The target was arsenate reductase from Flammeovirga.

Target sequence: MSLSITKRPVILYDSSCPKQSKFAKDVNLKIADLREIEVNACPISERLLVGILEKMRVKPSSVLINEKSPWYRCFSDDFNEMNDVVLVRTLVDFPSLLKTPIVILDEQVFVDPKEEYLPVEELAY

Starting binder: MSEENLEEILKDLVALRRLFYKAEEKGKGFGDMTPEERKKYKQKLDRIIELFADLKDDTKKEVLELLKSLAKSHPAFREIYERVKKLV

The two are predicted to dock like this:
Amino acid sequence: MSLSITKRPVILYDSSCPKQSKFAKDVNLKIADLREIEVNACPISERLLVGILEKMRVKPSSVLINEKSPWYRCFSDDFNEMNDVVLVRTLVDFPSLLKTPIVILDEQVFVDPKEEYLPVEELAY
Amino acid sequence: MSEENLEEILKDLVALRRLFYKAEEKGKGFGDMTPEERKKYKQKLDRIIELFADLKDDTKKEVLELLKSLAKSHPAFREIYERVKKLV
């Protein structure tokens, strides 16, 4: 019996971005029992990142990468060629490299979603 | 001016991170580095400190926040953060 990525719905977000903080509050109004994870407060769980990567396997890893991160240009490696162990450690060490917000709901991962793409009652009204 | 120094500092921090993880992969802690690895560490740290001193105040704050974040995930960067913080 496989377990879910997380037992609760989750949003990963960067509170230094007011737009993301607003989005996290809006999503919290629509999703019961939402776990809010501010990515700069504590290191992101490696288990959570592994779960995200497993669900995103059919897409290039670059869909998870924030090219506007100040760390982005410091890596010569192609993130699409990076193995999962290295990628997870990199994202834990440099959380701004992770594209945020990320919503995890019902075993689905939504990276930087627009409100109309979430499978909940519409958030944008 | 100071934007070039910022990028060089971050590249040096990534290089130091690579050095720390290489030691961990061999079953060593960061305190068990070889004399050659310690020399590379000191050279990189000295350059970071030199470049940091020449940054504009706003850029210094940015570097400190980035380094503080990195220190949360890896203890070896905590010492570097504290040393750089004392320069402000």

All structures and binding effects here came from computation, not measurement.

## Candidate 1

The starting binder, our first template, received p.Leu10Pro/p.Glu24Leu/p.Leu70Ala/p.Ser73Val. Leu10 had rested on target Pro70 and Trp71, and Leu70 on target Asp93 and Phe94. Ser73 had hydrogen-bonded to that aspartate, while Glu24 had no steady partner.

Honestly, the mutant looked like a large step backward in the predictions. It could not be placed reliably on the target. Proline may have disrupted the first helix, though the other substitutions could share the blame.

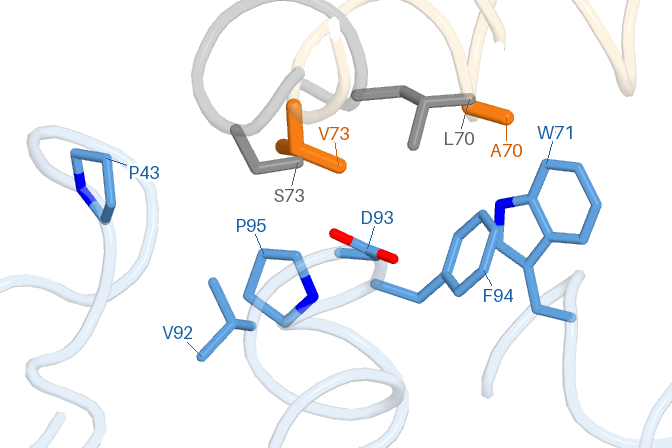
Binder p.Ser73Val/p.Leu70Ala near target Val92, Asp93 and Phe94, with old side chains gray, new ones orange and target residues blue. Here and below, any dashes link polar atoms that lie close in one sampled model; the text counts only contacts that most of the models share.

## Candidate 2

Next, p.Glu65Tyr/p.His74Asn replaced two binder residues that lacked steady contacts.

Should both be made, the prediction ran, recognition of the target would improve greatly, and this became the template. Tyr65 only grazed target Asn40, and Asn74 target Asp93. Binder Glu24 gained a salt bridge to target Arg89, while Ser73 moved its hydrogen bond from target Asp93 to the Val92 backbone. The new residues' light contacts hardly explained so large a gain.

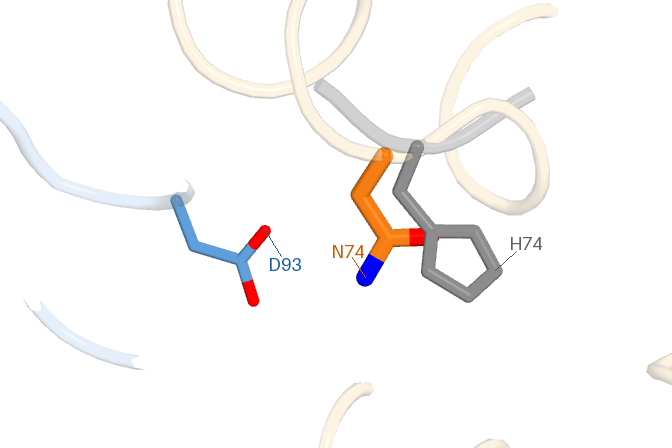
Binder p.His74Asn beside target Asp93.

## Candidate 3

Before p.Glu62Arg/p.Tyr65Phe, Glu62 had brushed target Pro70, and Tyr65 target Asn40.

The variant's predicted engagement remained about steady, so the template stayed. Phe65 settled against target Asn40 and Arg62 found no lasting partner, suggesting that the tyrosine hydroxyl mattered little.

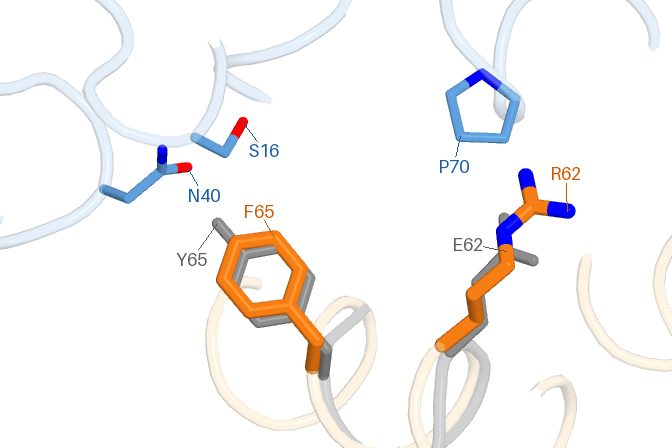
Binder p.Glu62Arg/p.Tyr65Phe with target Ser16, Asn40 and Pro70.

## Candidate 4

In p.Val14Pro/p.Tyr65His, the outgoing valine had nestled among target Trp71, Cys74 and Phe75, and the tyrosine had skimmed target Asn40.

Following these substitutions, the complex was predicted to be far less stable, and no trustworthy arrangement emerged. Proline, which cannot donate a helical backbone hydrogen bond, was the likelier culprit.

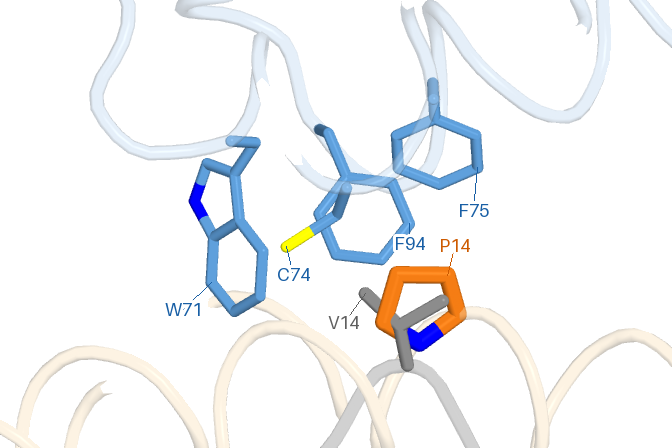
Binder p.Val14Pro among target Trp71, Cys74, Phe75 and Phe94.

## Candidate 5

Then came p.Arg17Leu/p.Tyr21Gln. Arg17 had formed a salt bridge with target Asp93 and a hydrogen bond with target Thr90. Tyr21 had bonded to the same aspartate and leaned on target Arg89.

The computed verdict: this pair in the binder greatly weakened binding. Leu17 still lay against target Asp93 and Phe94, but Gln21 scarcely reached the aspartate. Removing two of its polar partners probably hurt.

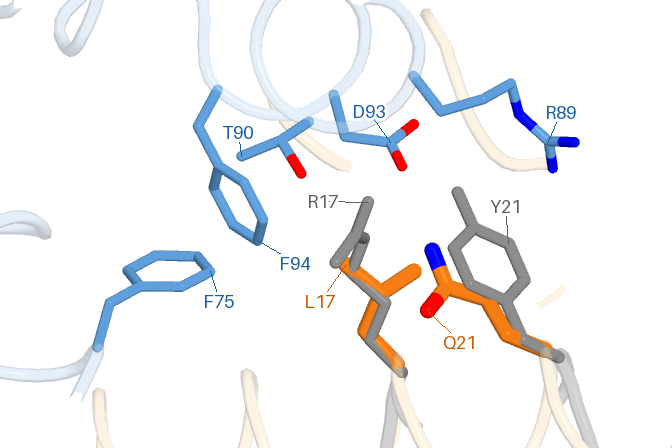
Binder p.Arg17Leu/p.Tyr21Gln facing target Arg89, Thr90, Asp93 and Phe94.

## Candidate 6

With p.Glu7Gln/p.Leu10Trp, the binder exchanged a glutamate salt-bridged to target Arg73 and the leucine on target Pro70 and Trp71.

So here was the deal: the variant was expected to bind far worse. Without a dependable pose, the cause stayed uncertain, but tryptophan may have been too bulky for the leucine's place.

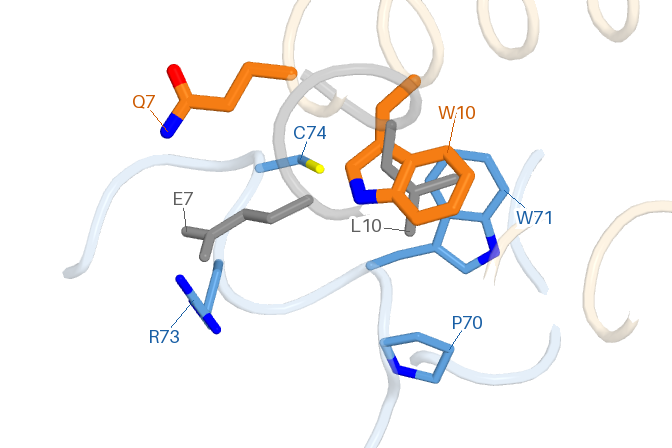
Binder p.Glu7Gln/p.Leu10Trp near target Pro70, Trp71 and Arg73.

## Candidate 7

The pair p.Tyr21Ile/p.Phe30Pro replaced the tyrosine touching target Arg89 and Asp93, along with a loop residue that had no steady contact.

Honestly, this mutant looked like a predicted improvement, and it became the template. Ile21 merely brushed target Arg89, while binder Ser73 regained its bond to target Asp93 and met target Pro43. The binder may have seated better, or proline may have stiffened the loop; neither substitution was tested alone.

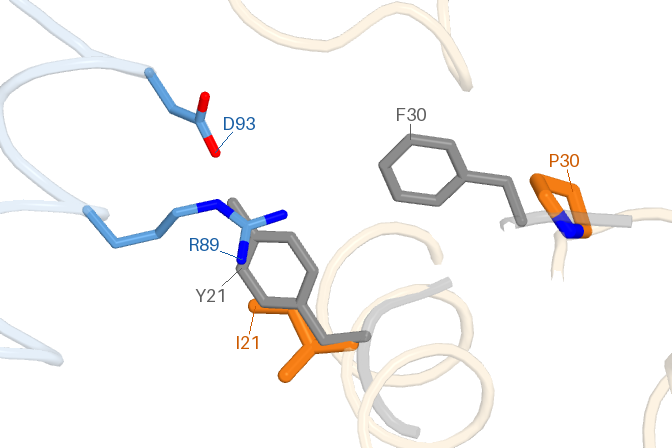
Binder p.Tyr21Ile/p.Phe30Pro with target Arg89 and Asp93.

## Candidate 8

Before p.Tyr65Ser/p.Leu70Gln, Tyr65 had grazed target Asn40, and Leu70 had covered target Asp93 and Phe94.

Were these made, modelled recognition would deteriorate sharply. Ser65 had no steady partner. Gln70 reached target Trp71, Phe94 and the Asp93 backbone, but binder Lys72 and Ser73 lost their bonds to the target's backbone. A polar amide in this greasy spot plausibly shifted the third helix.

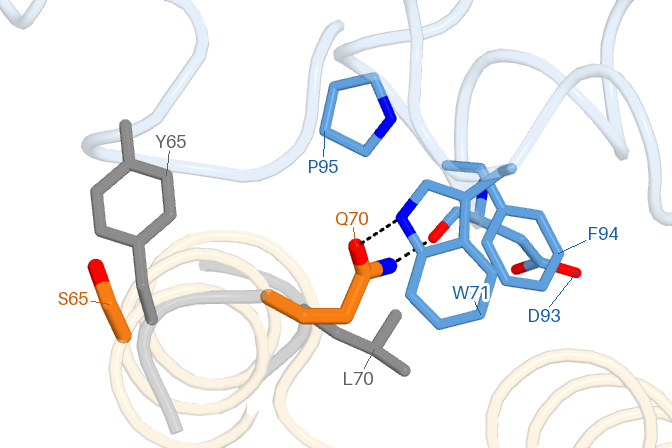
Binder p.Tyr65Ser/p.Leu70Gln near target Trp71, Asp93 and Phe94, with the old binder overlaid on the new pose.

## Candidate 9

Next was p.Arg17Trp/p.Leu66Gln/p.Ser69Ile/p.Tyr81Leu. Arg17 had paired with target Asp93 but sat near the like charge of target Arg89. Leu66 had lain on target Pro70 and Trp71, Ser69 had skimmed target Pro95, and Tyr81 had no steady contact.

The variant's predicted engagement intensified, making it the template. Trp17 spread across target Phe75, Arg89, Thr90 and Phe94 while hydrogen-bonding to Asp93. Gln66 bonded to target Trp71, Ile69 pressed against target Asn40 and Pro95, and binder Arg18 gained a salt bridge to target Asp78. Tryptophan plausibly added surface and relieved repulsion while keeping a hydrogen-bond donor, though the credit belonged to all four substitutions together.

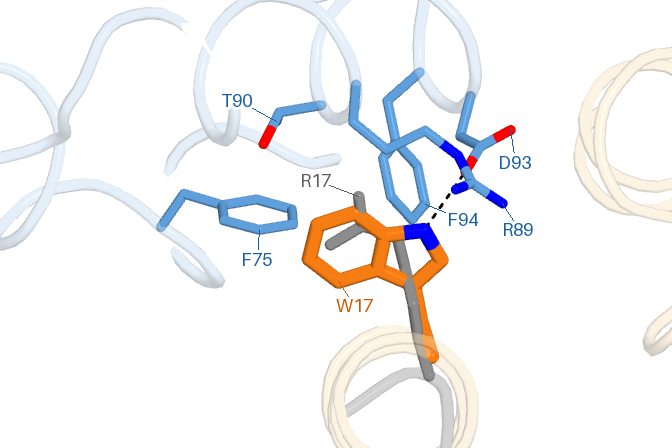
Binder p.Arg17Trp against target Phe75, Arg89, Thr90, Asp93 and Phe94.

## Candidate 10

In p.Lys72Tyr/p.Asn74Phe, both outgoing residues had made hydrogen bonds: Lys72 to the backbone of target Asn40 and Ala41, and Asn74 to target Asp93.

Following the exchange, the modelled complex was less stable. Tyr72 held no steady contact, and Phe74 leaned on target Arg89. The rings apparently could not repay the lost bonds.

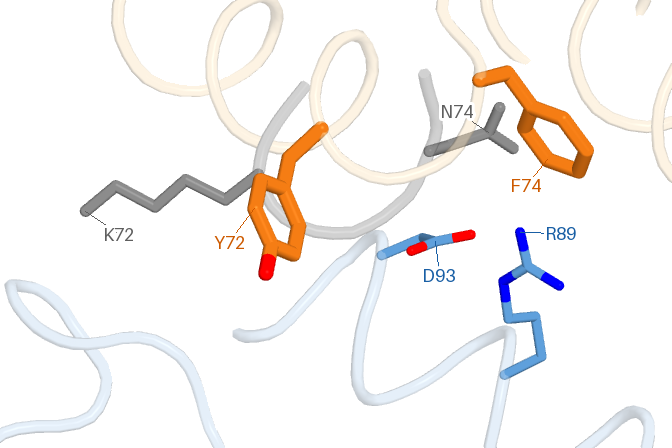
Binder p.Lys72Tyr/p.Asn74Phe with target Arg89 and Asp93, the old binder superimposed on the new pose.

## Candidate 11

The set p.Lys11Met/p.Tyr65Asp/p.Gln66Phe/p.Asn74Trp replaced a lysine resting on target Cys74 and three residues hydrogen-bonded to target Asn40, Trp71 and Asp93, respectively.

The computed verdict: these substitutions weakened binding. Met11 kept its contact, Asp65 lost its own, and Phe66 lay on target Pro70 and Trp71 without the hydrogen bond. Trp74 still bonded to target Asp93, but its bulk may explain why neighbouring Ser73 let go of target Pro43 and Val92.

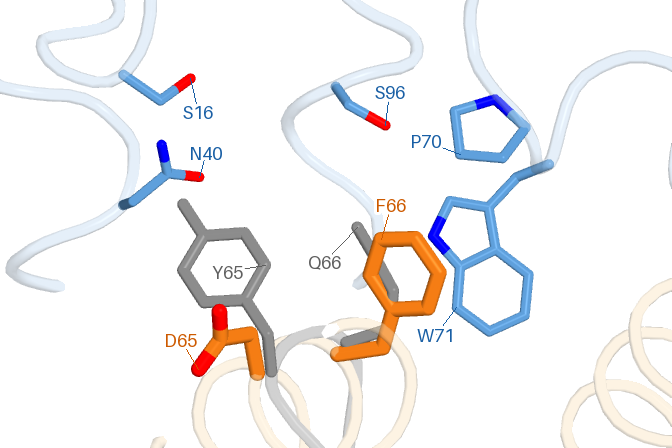
Binder p.Tyr65Asp/p.Gln66Phe near target Asn40, Pro70 and Trp71.

## Candidate 12

Then came p.Val14Leu/p.Ile21Val/p.Glu62Arg/p.Asn74Thr. Val14 had fitted among target Trp71, Cys74, Phe75 and Phe94; the others had touched target Arg89, Pro70 and Asp93, respectively.

Here was the deal with this variant: predicted binding was much worse. Leu14 lost target Trp71, Val21 and Arg62 made only glancing contacts, and Thr74 bonded to target Arg89 instead. Binder Arg18 traded target Asp78 for Asp77. Leucine perhaps overfilled the valine's niche, though nothing isolated that effect.

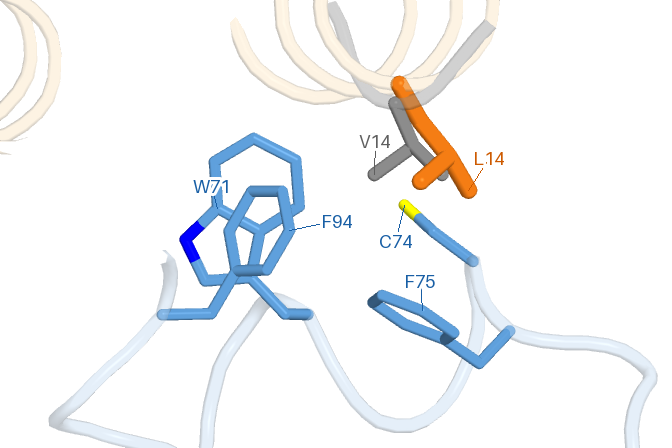
Binder p.Val14Leu among target Trp71, Cys74, Phe75 and Phe94.

## Candidate 13

Before p.Glu25Leu/p.Tyr65Glu, Glu25 had no steady partner, and Tyr65 had hydrogen-bonded to target Asn40.

Honestly, the prediction looked like a wash, and the template stayed. Leu25 brushed target Val85 and Val86, while Glu65 gave up the hydrogen bond, which therefore seemed dispensable.

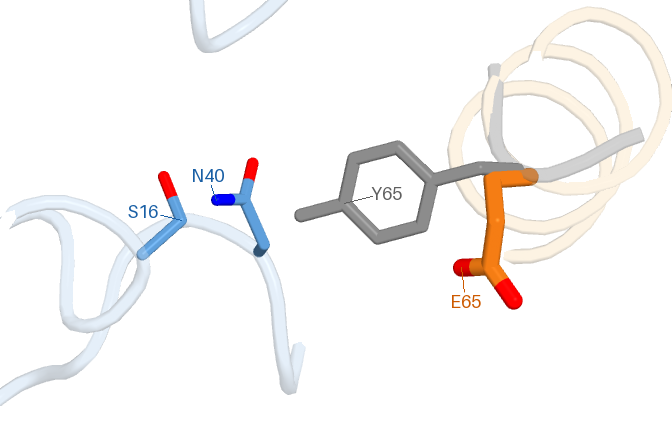
Binder p.Tyr65Glu near target Ser16 and Asn40.

## Candidate 14

In p.Glu7Leu/p.Ile21Tyr, the glutamate had grazed target Arg73, and the isoleucine had rested on target Arg89.

Should both be made, recognition was expected to continue essentially unaltered, so neither was kept. Leu7 lay along target Arg73, and Tyr21 against target Val86 and Arg89. Extra packing there apparently bought little.

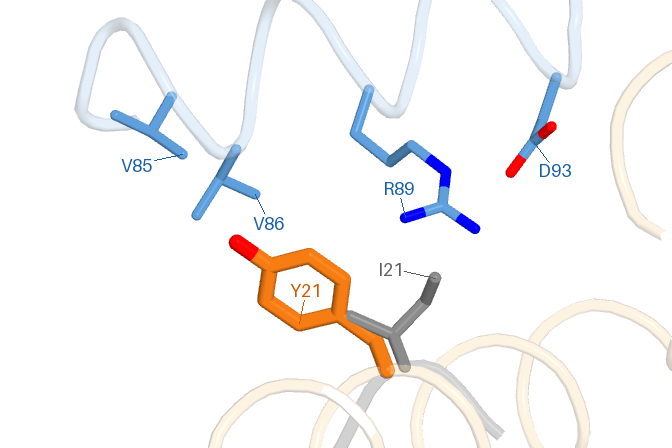
Binder p.Ile21Tyr facing target Val86 and Arg89.

## Candidate 15

The pair p.Glu7Phe/p.Leu10Ile replaced that same glutamate and the leucine on target Pro70 and Trp71.

The variant's predicted engagement faded. Phe7 leaned on target Arg73 and Ile10 kept the leucine's partners, but binder Lys11 lost target Cys74, and binder Gln66 its bond to target Trp71. Isoleucine's branching near the backbone, or the added ring, may have nudged the helices.

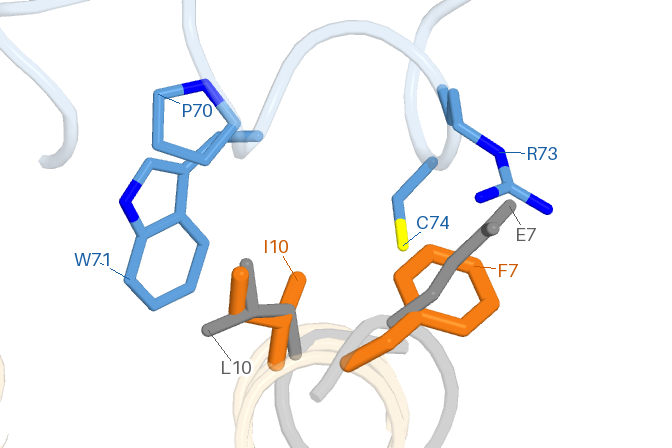
Binder p.Glu7Phe/p.Leu10Ile beside target Pro70, Trp71, Arg73 and Cys74.

## Candidate 16

With p.Glu7Leu/p.Leu16Ile/p.Ile21Tyr/p.Tyr65Lys, the binder changed its contacts to target Arg73, Arg89 and Asn40; Leu16 had no steady partner.

Following these substitutions, the modelled complex was about equally stable, and the template stood. Leu7 and Tyr21 packed as in candidate 14, Ile16 stayed out of contact, and Lys65 skimmed target Ser16. These positions seemed tolerant.

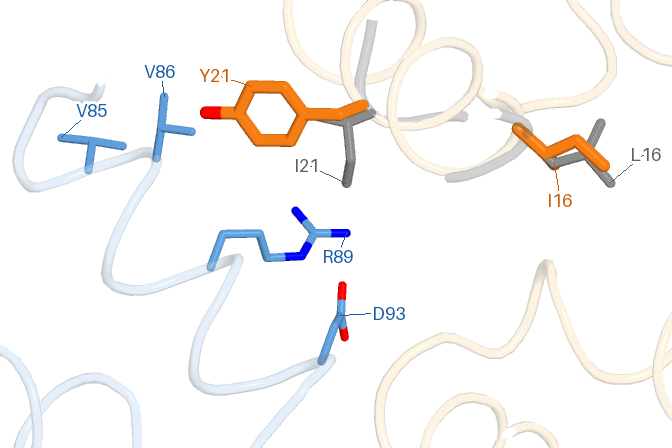
Binder p.Leu16Ile/p.Ile21Tyr with target Val86, Arg89 and Asp93.

## What the predictions favored

Candidate 9 was the best overall, predicted to bind far better than the start. It carried p.Arg17Trp/p.Tyr21Ile/p.Phe30Pro/p.Glu65Tyr/p.Leu66Gln/p.Ser69Ile/p.His74Asn/p.Tyr81Leu.

Final binder: MSEENLEEILKDLVALWRLFIKAEEKGKGPGDMTPEERKKYKQKLDRIIELFADLKDDTKKEVLYQLKILAKSNPAFREILERVKKLV

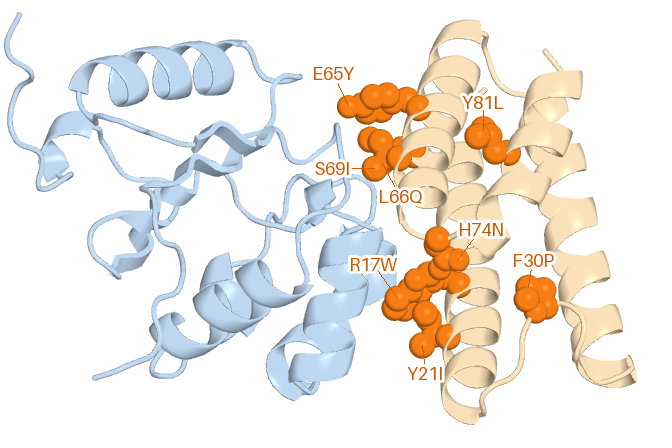
The final complex, with the target pale blue, the binder pale orange and side chains differing from the start as orange spheres.

On the binder's first helix, the predictions favored Leu10 and compact Val14 against the hydrophobic patch around target Trp71, plus Trp17, a broad ring that could also hydrogen-bond to target Asp93. On the third helix and following loop, they favored nonpolar Ile69 and Leu70 near target Phe94 and Pro95, with binder Gln66, Lys72, Ser73 and Asn74 supplying hydrogen bonds. Binder positions 7, 21 and 65 allowed some variety.

Because substitutions always came in groups, the warnings remained inferences. The predictions disfavored proline within the first helix, extra bulk at binder positions 10 and 14, a small or polar residue at 70, aromatic rings at 72 and 74, and stripping polar partners from target Asp93.